# Redesigning a three-helix minibinder against an HPt domain

The target is an HPt domain-containing protein from Rhizobiaceae; domains of this family relay phosphoryl groups in bacterial signaling. Nothing here was measured in a laboratory: the structures are predicted, and each effect is called from how favorably a structure prediction model rates the interface.

Target sequence: MRSAFKSKELAVVRSLDALKERFIERLHSDRNALNTIAKSHPVTSHIQHREIAKLAHGIAGAGGFFGFDHLSRRASEMEATLEAESTEAEQREALSSLIRELDAVIAQMRKERAL

Starting design: DDADDADDDATDRARALIRARARERIREARARGERVRSARVEVDGETFEVGPDDEDDEADEHAARYVRELEEDPEALDDFFGRFLPVFTLEDED

The predicted pose of the binder on its target:
Amino acid sequence: MRSAFKSKELAVVRSLDALKERFIERLHSDRNALNTIAKSHPVTSHIQHREIAKLAHGIAGAGGFFGFDHLSRRASEMEATLEAESTEAEQREALSSLIRELDAVIAQMRKERAL
Amino acid sequence: DDADDADDDATDRARALIRARARERIREARARGERVRSARVEVDGETFEVGPDDEDDEADEHAARYVRELEEDPEALDDFFGRFLPVFTLEDED
Repeated sequence: MRSAFKSKELAVVRSLDALKERFIERLHSDRNALNTIAKSHPVTSHIQHREIAKLAHGIAGAGGFFGFDHLSRRASEMEATLEAESTEAEQREALSSLIRELDAVIAQMRKERAL
Repeated sequence: DDADDADDDATDRARALIRARARERIREARARGERVRSARVEVDGETFEVGPDDEDDEADEHAARYVRELEEDPEALDDFFGRFLPVFTLEDED
């Protein structure tokens, strides 16, 4: 009984750290995919919009879960921009903002791990 | 027919994990000196509230087990974040 409660608390703490590491690794992949789309001319196809929305949706949820609130907000704004029948310029700006926030989080996490 | 693992079991485990994480976020914010009363959580369009005293040892056991499953299955982890879009709003006491 005592051992089980103690092990439970330790397991949850360790597991969240491991999940966070996987999340950061996934951000690299997501960032690269979004950047590839951002370099396409034009960023207007229905398939590209679906891919951006899918990636942004996952980033928003995971970002909120791990406490990266600014990242989560940028991802949610990207989704909202796509849903609102926005202009290409608005979509490009939202996408650039999301990519920039992804880069900031990745750089922050690399610095923290190097210590 | 076994009754333990219904089709909704993954959803229940995900909610347990999200509730446990919400409590941790409240505790972290309070440790920084913020006056947070609760967390409002939106998951897949449904909203619920989590308080700092919303402890449930059985649910926490389920959450810990689910985290291990997510660690071992990258596809399940991707599905969790894509399906359960948890949005946390920390509610101030004013």

The starting design is a 94-residue minibinder that lays three helices against the target's helical surface. From helix 1, L17 packs on the target's F65, while R21 packs on F65 and F66 and hydrogen-bonds to their backbone. R25 also reaches the target's backbone, at G64, and pairs with D69. In helix 2, V67, L70 and E71 cover the target's S15, A18 and L19, and D57 forms a salt bridge with K8. In helix 3, F81 packs on the target's A62 and F66, and D78 pairs with R26. The segment after it, with L85, P86 and F88, closes over H57, G61, G64 and F65.

Each variant below is compared with the parent, meaning the best design so far. Replacements are carried forward only when a variant becomes the new parent.

## 1. D57->Y/D78->A

This variant changes one acid in helix 2 and one in helix 3. Its predicted affinity is lower, so the parent stays. In the parent, D57 forms a salt bridge with the target's K8, and D78 forms one with R26. Neither new side chain is placed with confidence, so their contacts cannot be read. Giving up two negative charges that face positive ones is a likely cause, though the pair does not show which loss matters more.

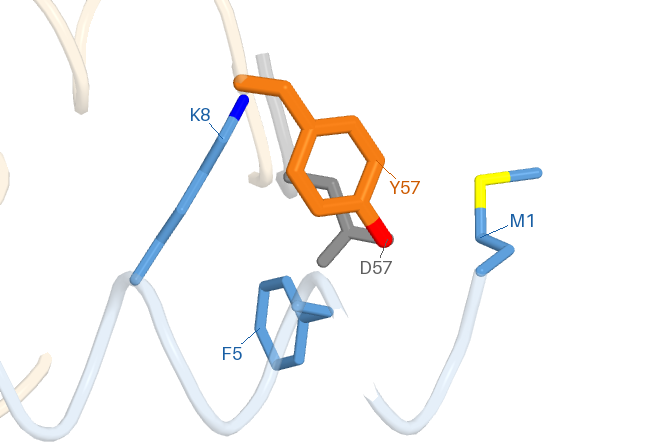
Close-up of D57->Y, with the old side chain gray, the new one orange, and the target's M1, F5 and K8 blue. Here and below, any dashes link polar atoms that lie close in one sampled model; a bond that most other predictions lack is treated as absent in the text.

## 2. E24->L/E71->L

Two glutamates, one in helix 1 and one in helix 2, become leucines. The variant is expected to be a stronger binder and becomes the new parent. E24 had only marginal contact with the target's V12 and L16; L24 packs on E9 and V13. At 71, the leucine still covers A18 and L19 and now packs on R22, while the binder's own backbone keeps its hydrogen bond to R22. Nonpolar side chains probably suit this largely nonpolar surface better than acids, but the two replacements are not separated.

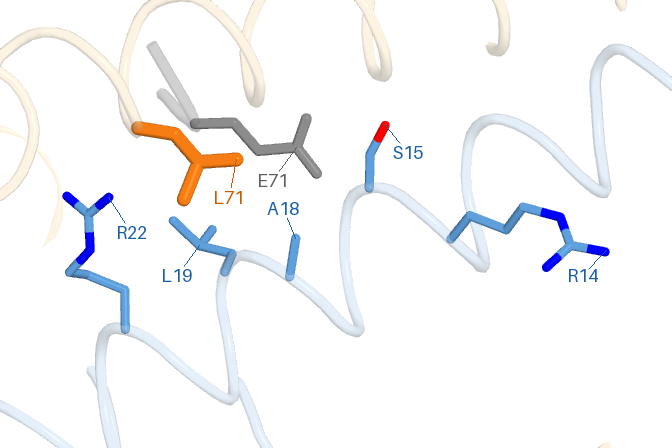
Close-up of E71->L with the target's R14, S15, A18, L19 and R22.

## 3. A20->G/R21->K

Both replacements are in helix 1. Predicted affinity is lower, and the parent is kept. A20 sat lightly against the target's V12, and G20 has no steady contact. K21 still packs on F65 and F66 but loses the hydrogen bonds that R21 made to their backbone. Elsewhere, the binder's R23 loses its salt bridge with the target's E9. One plausible reading is that K21 leaves a charge beside two phenylalanines without the hydrogen bonds that had compensated for it.

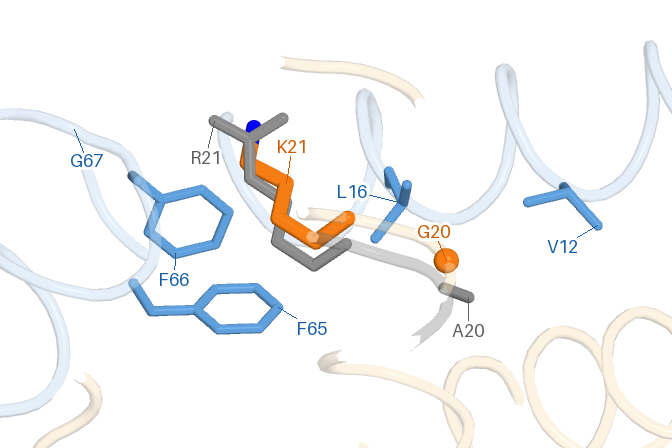
Close-up of R21->K and A20->G with the target's V12, L16, F65, F66 and G67.

## 4. L71->M/F81->M

Here methionine replaces a leucine in helix 2 and a phenylalanine in helix 3. The model expects a weaker binder, and neither change is kept. M71 repeats every contact of L71, including the backbone hydrogen bond to the target's R22. M81 differs more: it keeps A62 but trades F66 for F23 and R26. The lost contact between aromatic rings at F66 may explain the drop, although the paired design cannot prove it.

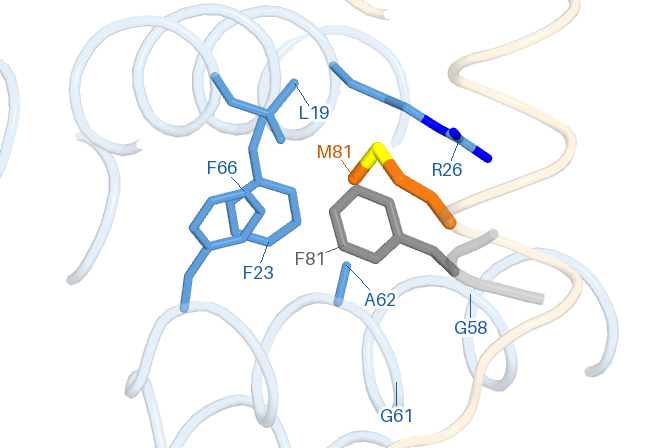
Close-up of F81->M with the target's L19, F23, R26, G58, G61, A62 and F66.

## 5. D57->E

This single replacement lengthens an acid in helix 2 by one carbon. Predicted affinity is essentially unchanged, so the parent remains. D57 packs on the target's K8, and so does E57. The negative charge is preserved, which probably matters more here than the exact length of the side chain.

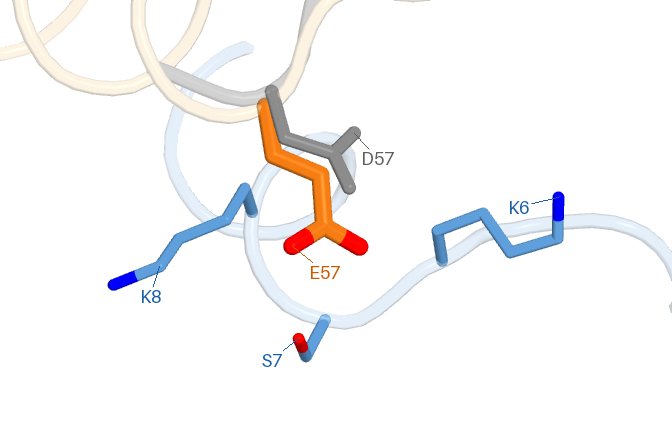
Close-up of D57->E with the target's K6, S7 and K8.

## 6. A64->L

A small helix 2 residue becomes a large nonpolar one. No real shift in predicted affinity follows, and the parent stands. Both A64 and L64 pack on the target's A11 and V12. Around them, the binder's R21 gains contact with L16 and L70 gains contact with L19, while D57 loses its packing on K8. The extra bulk seems to be tolerated without being rewarded, perhaps because these gains and losses offset each other.

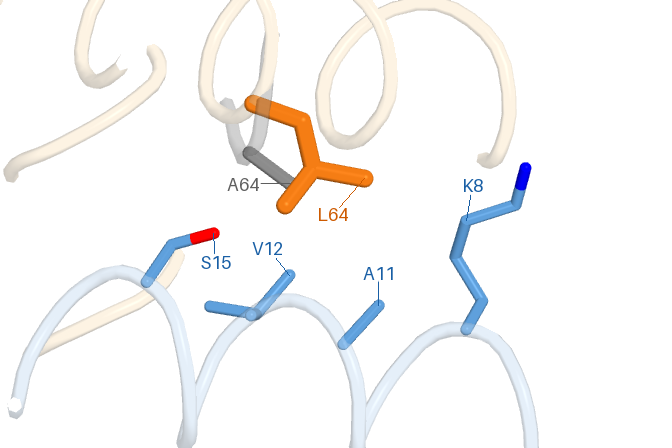
Close-up of A64->L with the target's K8, A11, V12 and S15.

## 7. R21->M

Position 21 in helix 1 changes again, this time alone. The variant is expected to be a much stronger binder and becomes the new parent. R21 packed on the target's F65 and F66 and hydrogen-bonded to their backbone. M21 gives up those hydrogen bonds, keeps both phenylalanines and adds L16. Nearby, the binder's R25 now hydrogen-bonds to the backbone of F65. An uncharged, flexible side chain likely suits this nonpolar patch better than a charged one.

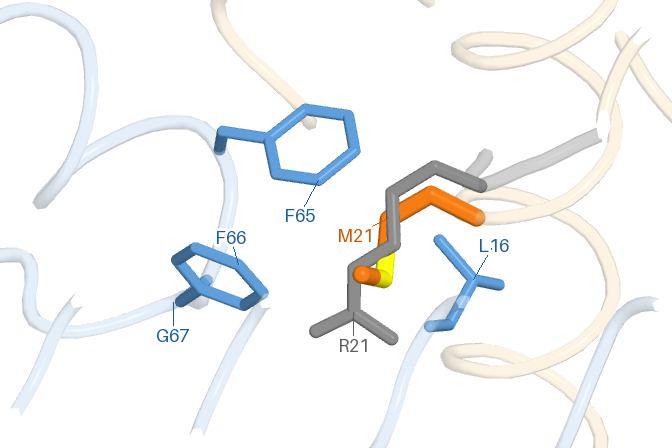
Close-up of R21->M with the target's L16, F65, F66 and G67.

## 8. M21->F/R25->D

Two helix 1 positions change, one to an aromatic ring and the other from a base to an acid. Predicted affinity is far lower, and the parent is retained. F21 packs on the target's V12, L16, L19 and F65 but no longer on F66. D25 has no steady contact, so the hydrogen bond from R25 to the backbone of F65 is gone. That loss is a reasonable suspect, but F21 may contribute too.

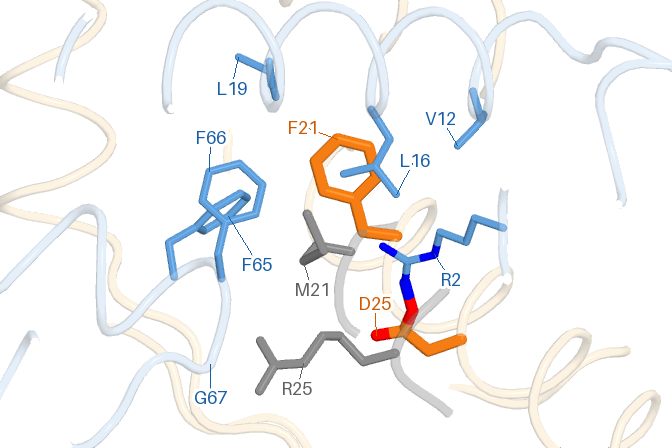
Close-up of M21->F and R25->D with the target's R2, V12, L16, L19, F65, F66 and G67.

## 9. F81->Y/L85->Q

One replacement is in helix 3 and the other in the loop after it; both add a polar group. Predicted affinity is higher, and this variant is the new parent. Y81 still packs on the target's A62 and F66, exchanging F65 for G61. L85 packed on H57, whereas Q85 hydrogen-bonds to the backbone of H57 and packs on G61. The binder's L77 also regains L19. The new hydrogen bond, which leucine could not make, may account for part of the gain.

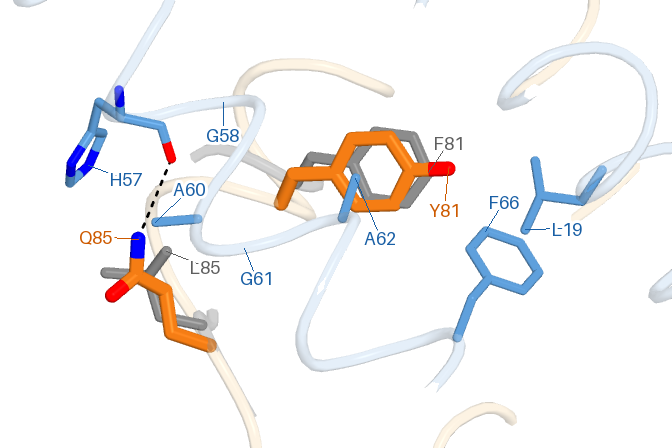
Close-up of F81->Y and L85->Q with the target's L19, H57, G58, A60, G61, A62 and F66.

## 10. V67->L

A helix 2 valine grows by one carbon. The result is a variant expected to bind more weakly, so V67 stays. V67 packs on the target's S15 and L19. L67 keeps S15 but turns to V12 and L16, losing L19, and the binder's D60 loses its contact with V12. The space here may simply be too tight for the larger side chain.

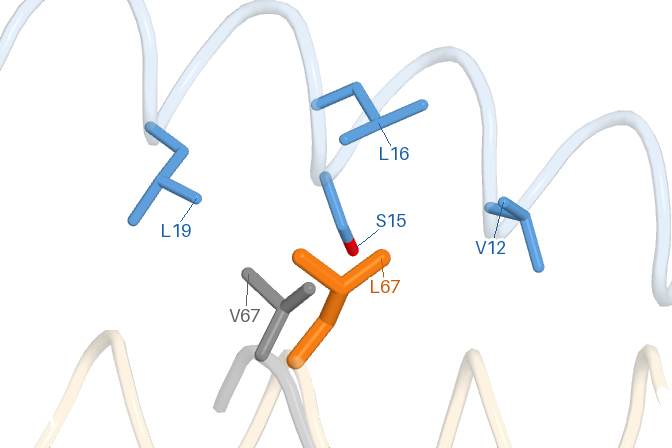
Close-up of V67->L with the target's V12, S15, L16 and L19.

## 11. D78->E/F88->R

The first replacement lengthens an acid in helix 3; the second puts a charge in place of an aromatic ring in the final strand. Predicted affinity falls sharply, and the parent is unchanged. E78 keeps the salt bridge with the target's R26. R88 has no steady contact, whereas F88 packed on F65. Q85 also loses its contacts with H57 and G61. The missing aromatic cover over F65 is the likelier cause, though E78 is not cleared.

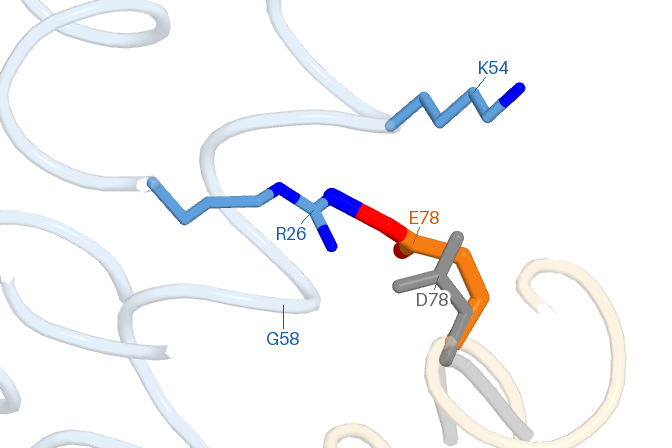
Close-up of D78->E with the target's R26, K54 and G58.

## 12. E61->D/V67->A

Both helix 2 side chains become smaller. The variant is predicted to bind about as well as the parent, which is kept. D61 holds the salt bridge that E61 makes with the target's K8, and A67 still packs on S15 and L19. With charge and contacts both preserved, a level result is unsurprising.

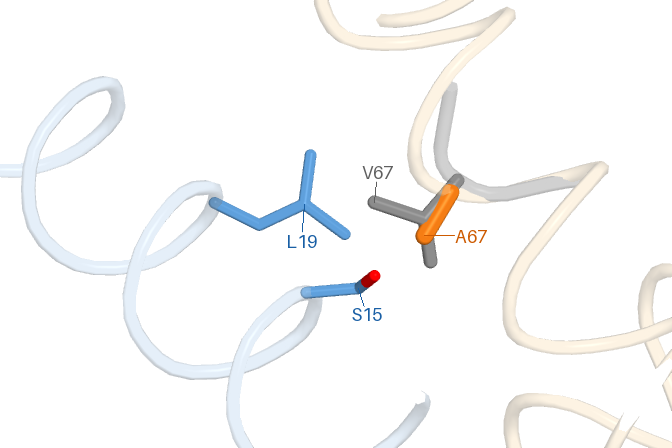
Close-up of V67->A with the target's S15 and L19.

## 13. D57->W/Y81->W

Tryptophan enters helix 2 and helix 3. It is expected to be a weaker binder, and the parent stays. W57 packs on the target's M1, F5 and K8, where D57 touched K8 alone. W81 keeps A62 and F66, gains L19 and F65, and loses G61; the binder's L77 is no longer on L19. More contacts do not bring a better prediction here, possibly because K8 loses its acidic partner.

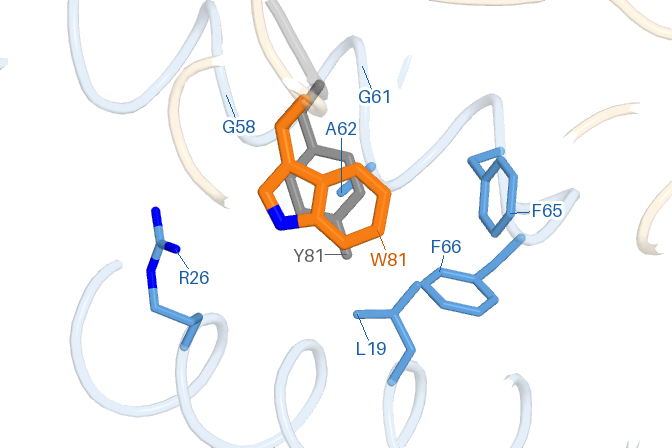
Close-up of Y81->W with the target's L19, R26, G58, G61, A62, F65 and F66.

## 14. I18->R/L71->A

A charge enters helix 1, and a helix 2 leucine shrinks. Predicted affinity is much lower, so neither replacement is carried forward. R18 gains a hydrogen bond to the backbone of the target's G64, where I18 had only slight contact with F65. A71 keeps A18 and the backbone hydrogen bond to R22 but no longer packs on L19 or R22. R25 also loses its hydrogen bond to F65. Reduced nonpolar cover at 71 may contribute, but the pair leaves the blame unassigned.

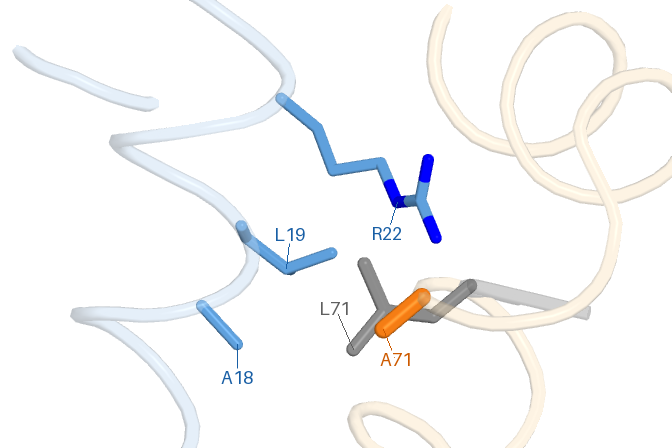
Close-up of L71->A with the target's A18, L19 and R22.

## 15. D57->E

The acid swap at 57 is repeated in the current parent. Again, predicted affinity barely moves, and D57 is retained. E57 packs on the target's K8 as D57 does and also forms a salt bridge with it. The added pairing brings no visible benefit, and the contacts do not explain why.

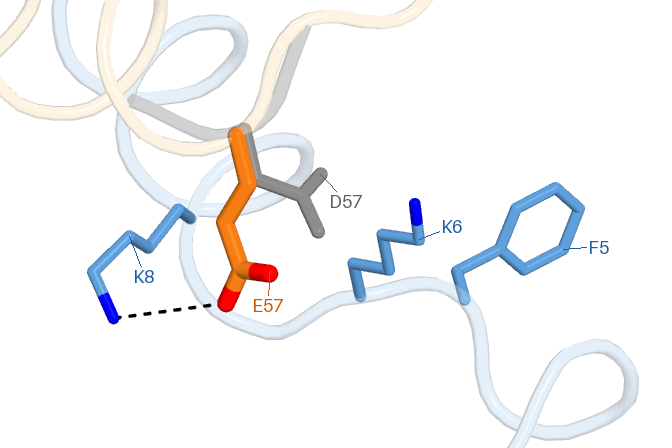
Close-up of D57->E with the target's F5, K6 and K8.

## 16. V87->R

This replacement puts a long, charged side chain in the final strand. Predicted affinity stays level with the parent, so V87 remains. V87 has no steady contact with the target, and R87 only grazes S76. A position so lightly involved probably has little influence on the interface.

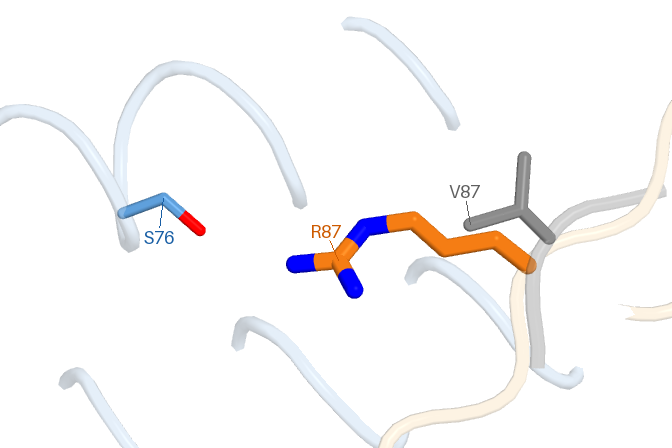
Close-up of V87->R with the target's S76.

## The final design

The best design is the parent set in trial 9. It carries E24->L, E71->L, R21->M, F81->Y and L85->Q, and is predicted to bind far more strongly than the starting design.

Final design: DDADDADDDATDRARALIRAMARLRIREARARGERVRSARVEVDGETFEVGPDDEDDEADEHAARYVRELLEDPEALDDFYGRFQPVFTLEDED

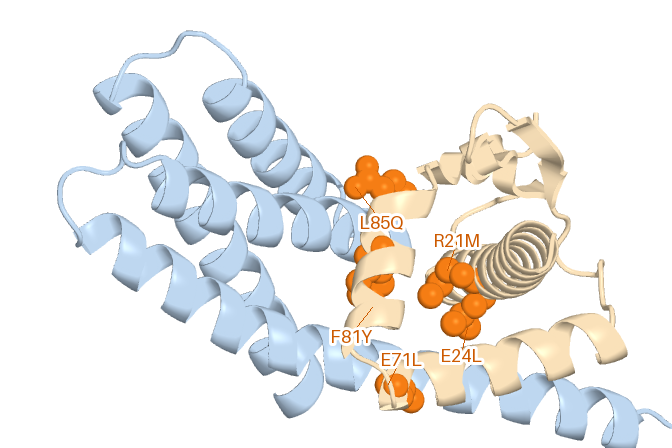
The whole final complex, with the target pale blue, the binder pale orange, and the side chains that differ from the start shown as orange spheres.

## What this target wants from a binder

The predictions favor a nonpolar center with charges at its edge. The clearest lesson is at 21, beside the target's L16, F65 and F66: methionine alone brings a large gain over arginine, while lysine and phenylalanine appear only in weaker pairs. At 71, over A18, L19 and R22, leucine belongs to a stronger pair, and methionine and alanine to weaker ones. Position 67 accepts valine or alanine against S15 and L19, but leucine alone is unfavorable.

At 81, tyrosine is the best-supported choice against G61, A62 and F66, and glutamine at 85 can hold the backbone of H57; these two arrived together, so their shares are unknown. It seems prudent to keep F88 on F65 and R25 on the F65 backbone, since their replacements appear in much weaker pairs.

Near the target's K8, an acid at 57 is favored, with aspartate and glutamate equivalent; tyrosine and tryptophan occur only in weaker pairs. An acid at 61 also suits K8. D78 faces R26 and is best left alone, though its own weight is unresolved. Positions 64 and 87 tolerate change but offer little. What to avoid is uncompensated charge against the phenylalanines, and bulk added only to collect more contacts.